Interviewer: The target is a DNA-binding MarR family transcriptional regulator, with this sequence: MDDELLWGGVIALHARVEQRLSTALQRQHGLGLSEYRALGHLALATASGLRMQELAAQVGLNQSSTTRLAARLIAAGFAFRDLCPDDKRGVYTVITDAGRTRHAEARGTYGDTLGAALADAAADPELGIFATALRTSLLKDAGPPSPASSPTAPQAAGS

The starting minibinder is: MTREEAIERAARYHRVSERDLLRMLERMGGGFSEAEAREIIAEARRRVAGYPERYQERLVREAAQ

In silico complex, binder last:
């Protein structure tokens, strides 16, 4: 029973924040929330692009929805489709310079809106407990020790 | 891929910068030198400049398919 109340609150908080983000991006940049997030993931993968299955996993959409999302990005000039002749399994979506620019232009709107939405939620009589709890957990001052990076591993040199 | 196929592909992406078109052509494995790829892109742009605007828009839509 407590788990259902907890999860219901998380769902309500998430829905409130997502609607605010979607509205702000559309109004100020003519850009969908999923489009913004997809461009972010594509920008991080610049050298290789993403296969459709990878993009779908990153944006949390099914394959048909991701295909339509990629088509919208391509039609807008924000991405191109790459067909590797020797890899018949792989159709890659690769971000363009225009796509990088649109994402960068929208990033301030995204960050400001998210911060405002979380602040408003923290003041809300029903959502405040969930918003405050998430911020408290994320604001832990010390990172936990990393057991996977113990000194017995010779690969700890990185870089 | 043939030179003509590369020109047609570049024409479908006529709203994309030359730098990104060079990346696209390299990834497609046509074996074009950078100089050849630039000539391909220039030819694609010359062709598109001669098309009606409605056809230019159709090319972009077809690239998204």
């Amino acid at each position: 029973m407590d788990d259902e109340l907890l999860w219901g609150g998380v769902i309500a908080l998430h829905a409130r924040v997502e609607q605010r983000l979607s509205t702000a991006l559309q109004r100020q940049h003519g850009l969908g929330l999923s489009e913004y997030r997809a461009l972010g993931h594509l920008a991080l993968a610049t050298a290789s692009g993403l296969r459709m299955q990878e993009l779908a996993a990153q944006v949390g959409l099914n394959q048909s929805s991701t295909t339509r999302l990629a088509a919208r990005l391509i039609a807008a000039g924000f991405a191109f489709r790459d067909l590797c002749p020797d890899d018949k399994r792989g159709v890659y979506t690769v971000i363009t310079d225009a796509g990088r620019t649109r994402h960068a232009e929208a990033r301030g709107t995204y960050g400001d809106t998210l911060g405002a939405a979380l602040a408003d939620a923290a003041a809300d009589p029903e959502l405040g407990i969930f918003a405050t709890a998430l911020r408290t957990s994320l604001l832990k001052d010390a990172g936990p020790p990393s057991p996977a990076s113990s000194p017995t591993a010779p690969q700890a040199a990185g870089s | 891929m043939t030179r003509e196929e590369a020109i047609e592909r570049a024409a479908r992406y006529h709203r994309v910068s030359e730098r990104d078109l060079l990346r696209m052509l390299e990834r497609m494995g046509g074996g074009f030198s950078e100089a050849e790829a630039r000539e391909i892109i220039a030819e694609a742009r010359r062709r598109v400049a001669g098309y009606p605007e409605r056809y230019q828009e159709r090319l972009v839509r077809e690239a998204a398919q």

Designer: Every structure and outcome here reflects a computed view of the interface, not a laboratory measurement.

Interviewer: How does the binder mutant R23->M + M28->I compare with the start?

Designer: It scores about level, so the start remains the incumbent. In helix 2, M23 trades arginine's hydrogen bond to the backbone of target I95 for packing against target F80, and removes a positive charge near target R100. These effects may cancel. Either residue at position 28 only grazes the target.

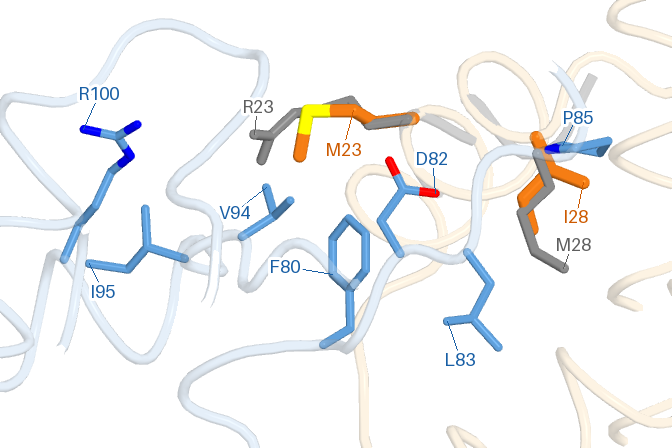
R23->M + M28->I near target F80, D82, I95 and R100, with old side chains gray, new ones orange and target residues blue. The close-ups each come from a single predicted structure, whose polar contacts are dashed; only those that persist from model to model count as bonds in the text.

Interviewer: What about M28->W + A63->Q?

Designer: That is a large predicted loss. Binder M28 and A63, the latter in helix 4, make only glancing contact, and the mutant cannot be placed reliably on the target. The contacts don't explain the drop.

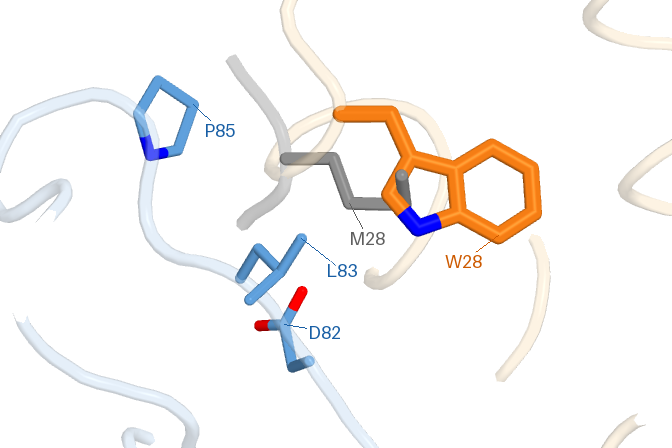
M28->W beside target D82, L83 and P85.

Interviewer: And R27->V + Q65->I?

Designer: It scores far below the incumbent, with no dependable binding arrangement. Binder R27, in helix 2, forms a salt bridge with target D82, lies against F80 and V94, and hydrogen-bonds to the loop backbone at A47 and S48. Valine's side chain cannot supply those polar links. Binder Q65 bonds to target R81 through its backbone, so position 27 is the likelier cause.

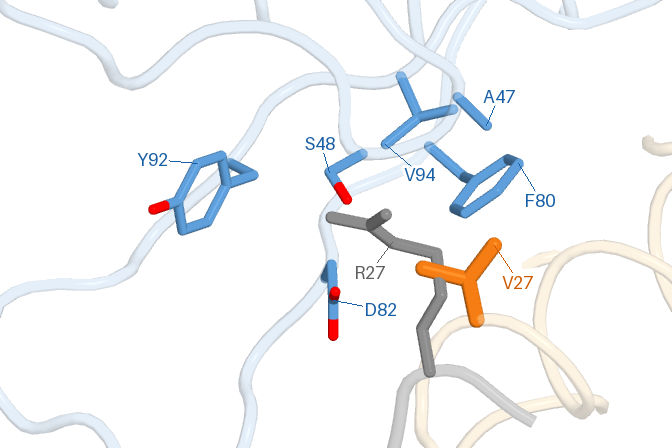
R27->V among target A47, S48, F80, D82 and V94.

Interviewer: What happens with R27->S + M28->L?

Designer: A large loss is predicted, and the binder's placement is uncertain. Serine is polar but probably too short to span the target surface that arginine covers, though the leucine could also contribute.

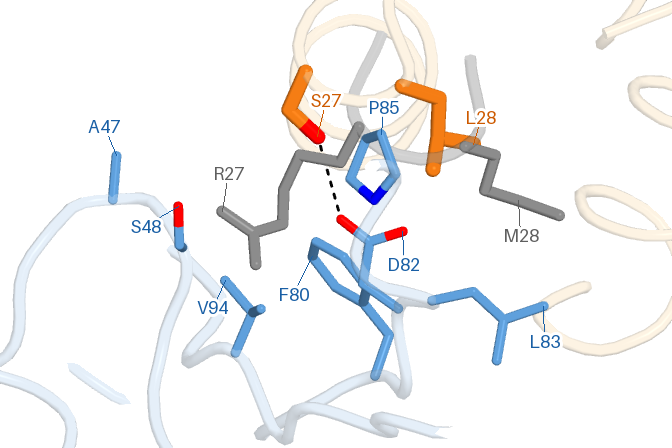
R27->S + M28->L near target S48, F80, D82 and P85.

Interviewer: How does R19->Y + R27->S fare?

Designer: Far below the incumbent, without a credible docking position. Besides shortening residue 27, it removes the charge that lets binder R19, also in helix 2, pair with target D97. The two effects cannot be separated.

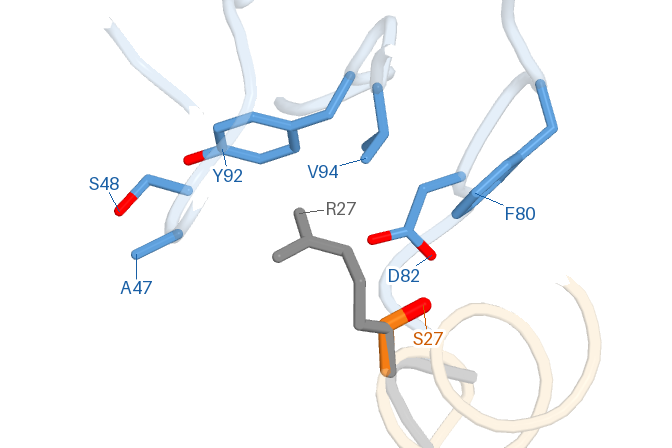
R27->S laid onto the earlier design's pose, near target S48, F80 and D82.

Interviewer: And M24->L + R27->S?

Designer: This also brings a large predicted loss. Binder M24, in helix 2, rests against target F80. Branched leucine might fit that ring differently from flexible methionine, but there is no trustworthy structure to show it, and the serine may be responsible.

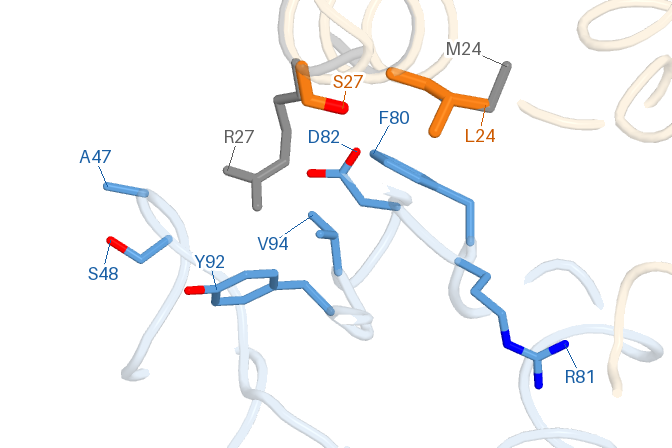
M24->L + R27->S laid onto the earlier design's pose, by target F80, D82 and V94.

Interviewer: What does Y13->S + R19->K do?

Designer: It scores far below the incumbent. Binder Y13, in helix 1, sits against target I74 and F80 and hydrogen-bonds to the backbone of R81. Lysine keeps the charge at 19, so I suspect the missing ring, although the mutant's contacts are unresolved.

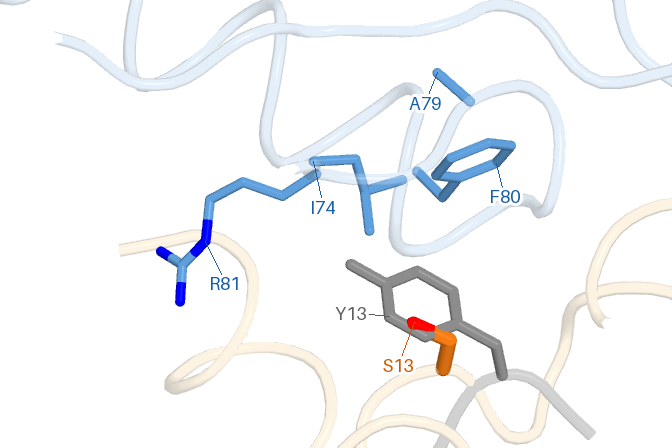
Y13->S beside target I74, F80 and R81.

Interviewer: How about R15->W + R23->L?

Designer: The prediction is a large loss, with no settled placement. Binder R15, in a loop, only brushes target A75, while R23 bonds to the backbone of target I95. The earlier mutant with M23 gave up that bond and stayed level, so leucine's shape or tryptophan's bulk may matter more.

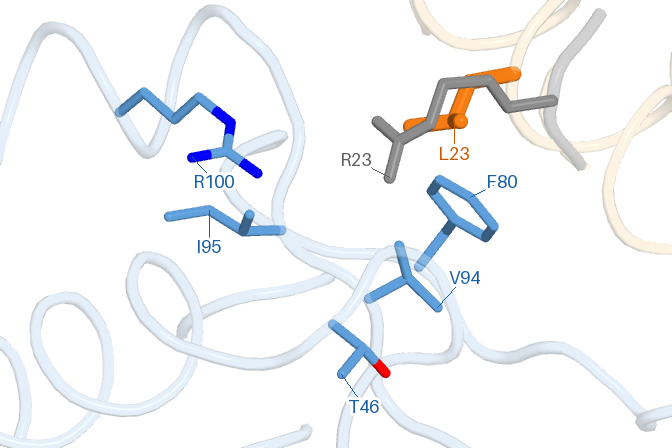
R23->L near target F80, I95 and R100.

Interviewer: And R19->M + A63->Y?

Designer: It scores below the incumbent. Methionine cannot keep the salt bridge to target D97, and tyrosine adds bulk where alanine just reaches target I74 and R81. Either could hurt, and the new geometry is too uncertain to tell.

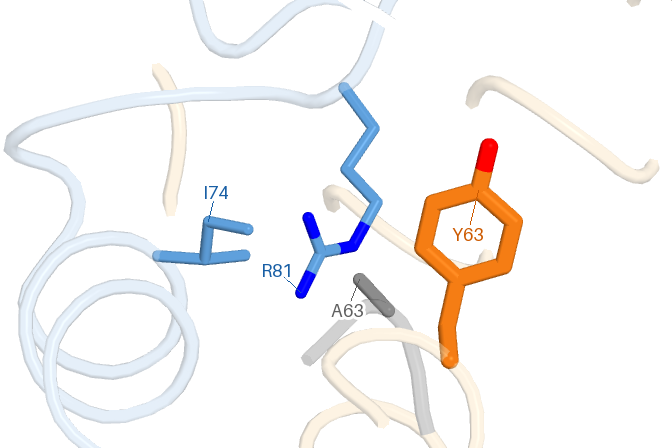
A63->Y beside target I74 and R81.

Interviewer: What comes of R27->S + A63->E?

Designer: Roughly a tie, so the incumbent stays. S27 retains only a hydrogen bond to target D82, while E63 gains a backbone hydrogen bond to target R81. That may compensate, since the other S27 mutants score far lower. Arginine at 27 is evidently not indispensable.

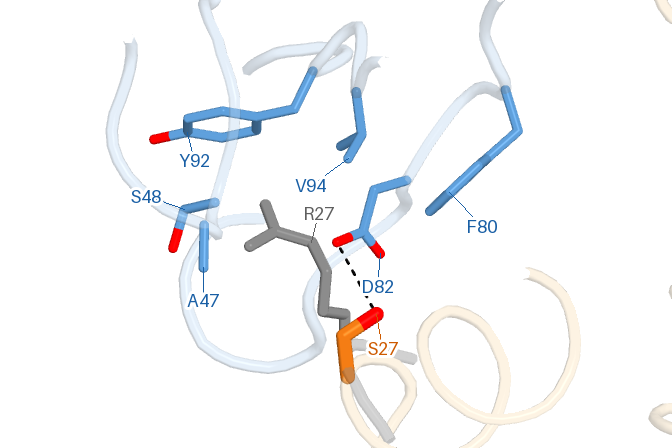
R27->S among target S48, F80, D82 and V94.

Interviewer: What about V16->L + V60->I?

Designer: It scores far above the start and becomes the incumbent. In the binder's loop, V16 touches only target T96, whereas the longer leucine also reaches G77 and F80. In helix 4, I60 meets target A75 just as valine does. Fuller nonpolar packing at 16 is a plausible reason, but neither substitution is tested alone.

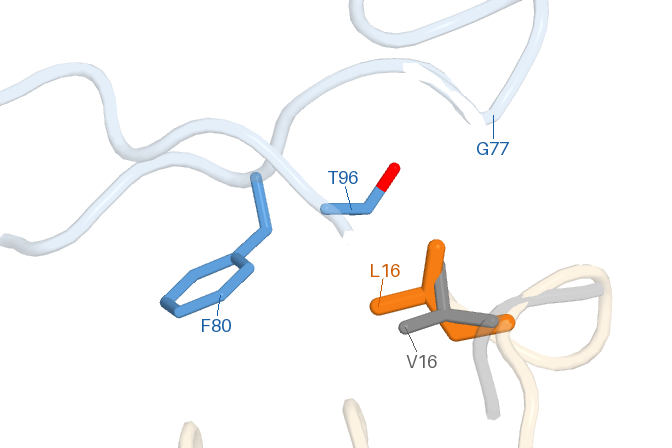
V16->L beside target G77, F80 and T96.

Interviewer: On that background, how does A10->V + R15->M do?

Designer: It gives a predicted gain, and both substitutions carry forward. Binder R15, which by now hydrogen-bonds to the backbone of target A75, gives way to a methionine lying against I74 and A75. That nonpolar patch of target helix may prefer a greasy partner. Position 10, in helix 1, has no consistent target contact either way, but could act through the fold.

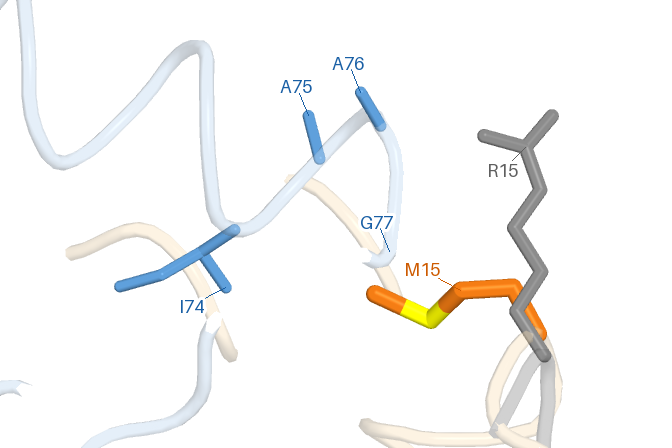
R15->M near target I74, A75 and G77.

Interviewer: And L16->Y + D20->Q?

Designer: A large predicted loss, with the binder sitting differently. Binder L16 fits against target G77, F80 and T96, while D20, in helix 2, touches target T96 and D97 and bonds to the latter's backbone. Neither replacement keeps a steady contact. Removing the like charge near D97 sounds attractive, but one or both larger side chains may not fit.

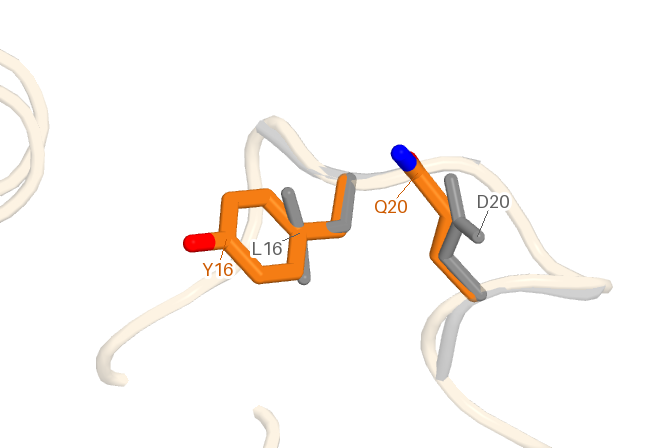
L16->Y + D20->Q with the old binder laid onto the new pose and no target residue close enough to draw.

Interviewer: Where does R23->K + I60->F land?

Designer: Far below the incumbent, whose R23 now forms a salt bridge with target D97. Lysine instead meets target F80 and the backbone of I95. F60 still touches target A75, as binder A64 now does, but binder M15 loses target I74. The missing bridge or a shift around the bulky ring could be responsible.

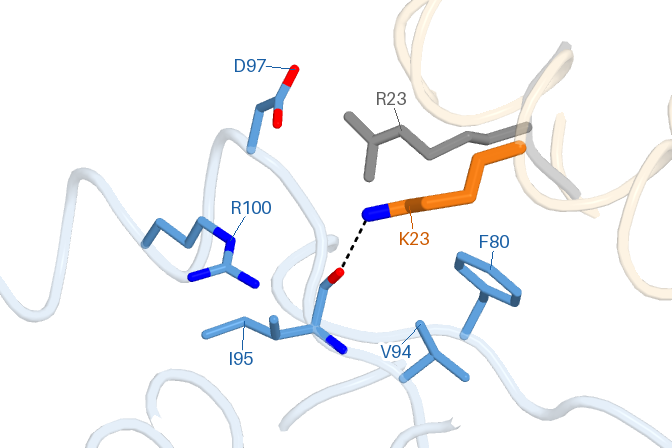
R23->K near target F80, I95, D97 and R100.

Interviewer: What does R27->H + R58->Q give?

Designer: A predicted gain, making it the incumbent. H27 keeps the backbone hydrogen bonds to target A47 and S48 and the packing against S48, F80, D82 and V94, with a hydrogen bond to D82 replacing the salt bridge. Its polar ring seems to do most of arginine's job. Binder L16 loses target F80, and position 58, in helix 4, has no steady target contact, so the contacts leave the gain unexplained.

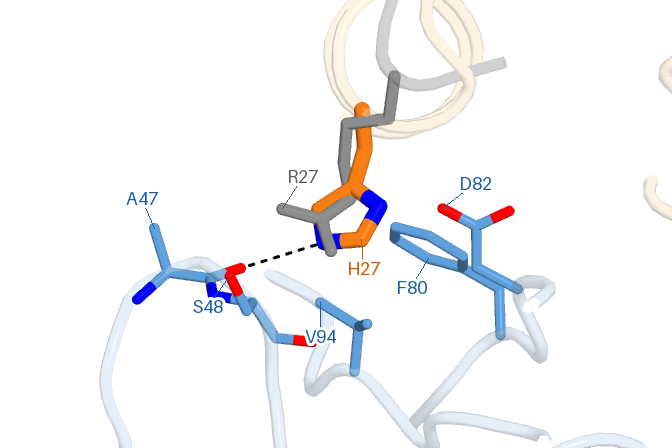
R27->H among target A47, S48, F80, D82 and V94.

Interviewer: How about M15->A + H27->L?

Designer: That mutant scores below the incumbent. A15 loses methionine's contact with target A75 and G77. L27 still leans on target F80 and V94 but has none of histidine's hydrogen bonds. Binder L16 regains target F80 and binder R19 packs against target D97, apparently without making up the difference.

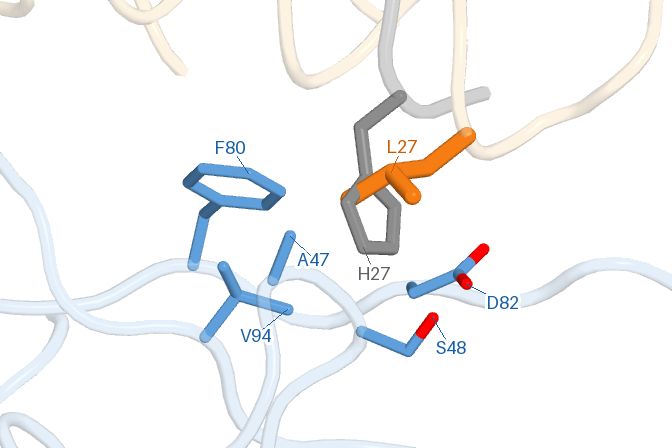
H27->L beside target S48, F80, D82 and V94.

Interviewer: And D20->E + H27->S?

Designer: The predicted loss is large, and no reliable complex emerges. Binder D20 hydrogen-bonds to the backbone of target D97 and A98, a spacing that the longer glutamate might upset. Serine also lacks histidine's packing surface, so both may contribute.

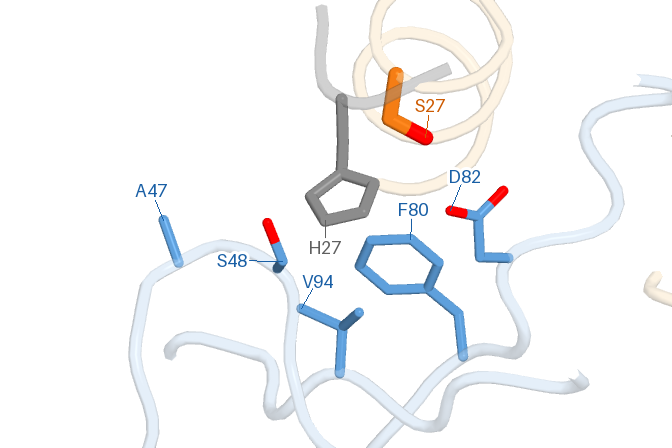
H27->S near target A47, S48, F80 and D82.

Interviewer: Which design comes out best overall?

Designer: The one carrying A10->V + R15->M + V16->L + R27->H + R58->Q + V60->I. It scores far above the start, and its interface is predicted with confidence. Its sequence is: MTREEAIERVARYHMLSERDLLRMLEHMGGGFSEAEAREIIAEARRRVAGYPERYQEQLIREAAQ

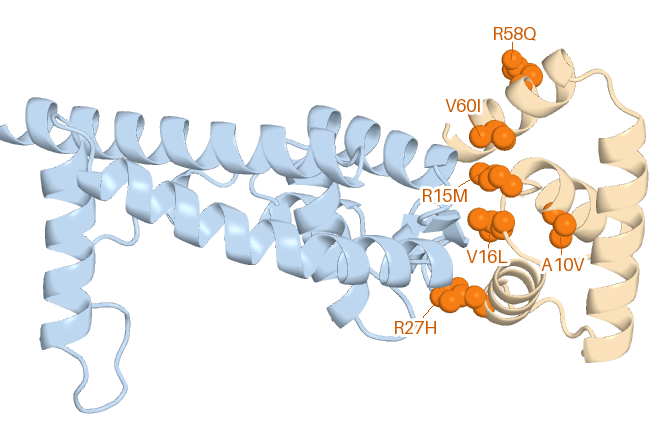
The whole final complex, with the target pale blue, the binder pale orange and side chains that differ from the start as orange spheres.

Interviewer: So what does this target want from a binder?

Designer: The predictions favor nonpolar packing bordered by well-placed polar groups. Binder Y13 and M24 cover target F80, and M15, L16, I60 and A64 spread over target A71, I74, A75, G77 and T96. Medium-sized hydrophobic side chains appear to suit positions 15, 16 and 60. Binder R9 and Y13, and the backbone of A64 and Q65, hydrogen-bond to target R81.

Around target D97, they favor arginines at binder positions 19 and 23 for salt bridges, and a short aspartate at 20 to meet the backbone despite the like charge. Position 27 does best with a side chain that both packs and hydrogen-bonds, such as histidine or arginine.

They disfavor mutants that remove the ring at 13, put aromatics at 15, 16 or 60, lengthen residue 20, or make 27 purely nonpolar. Serine at 27 holds level only alongside E63. Because every substitution comes paired with another, these preferences for individual positions remain inferences.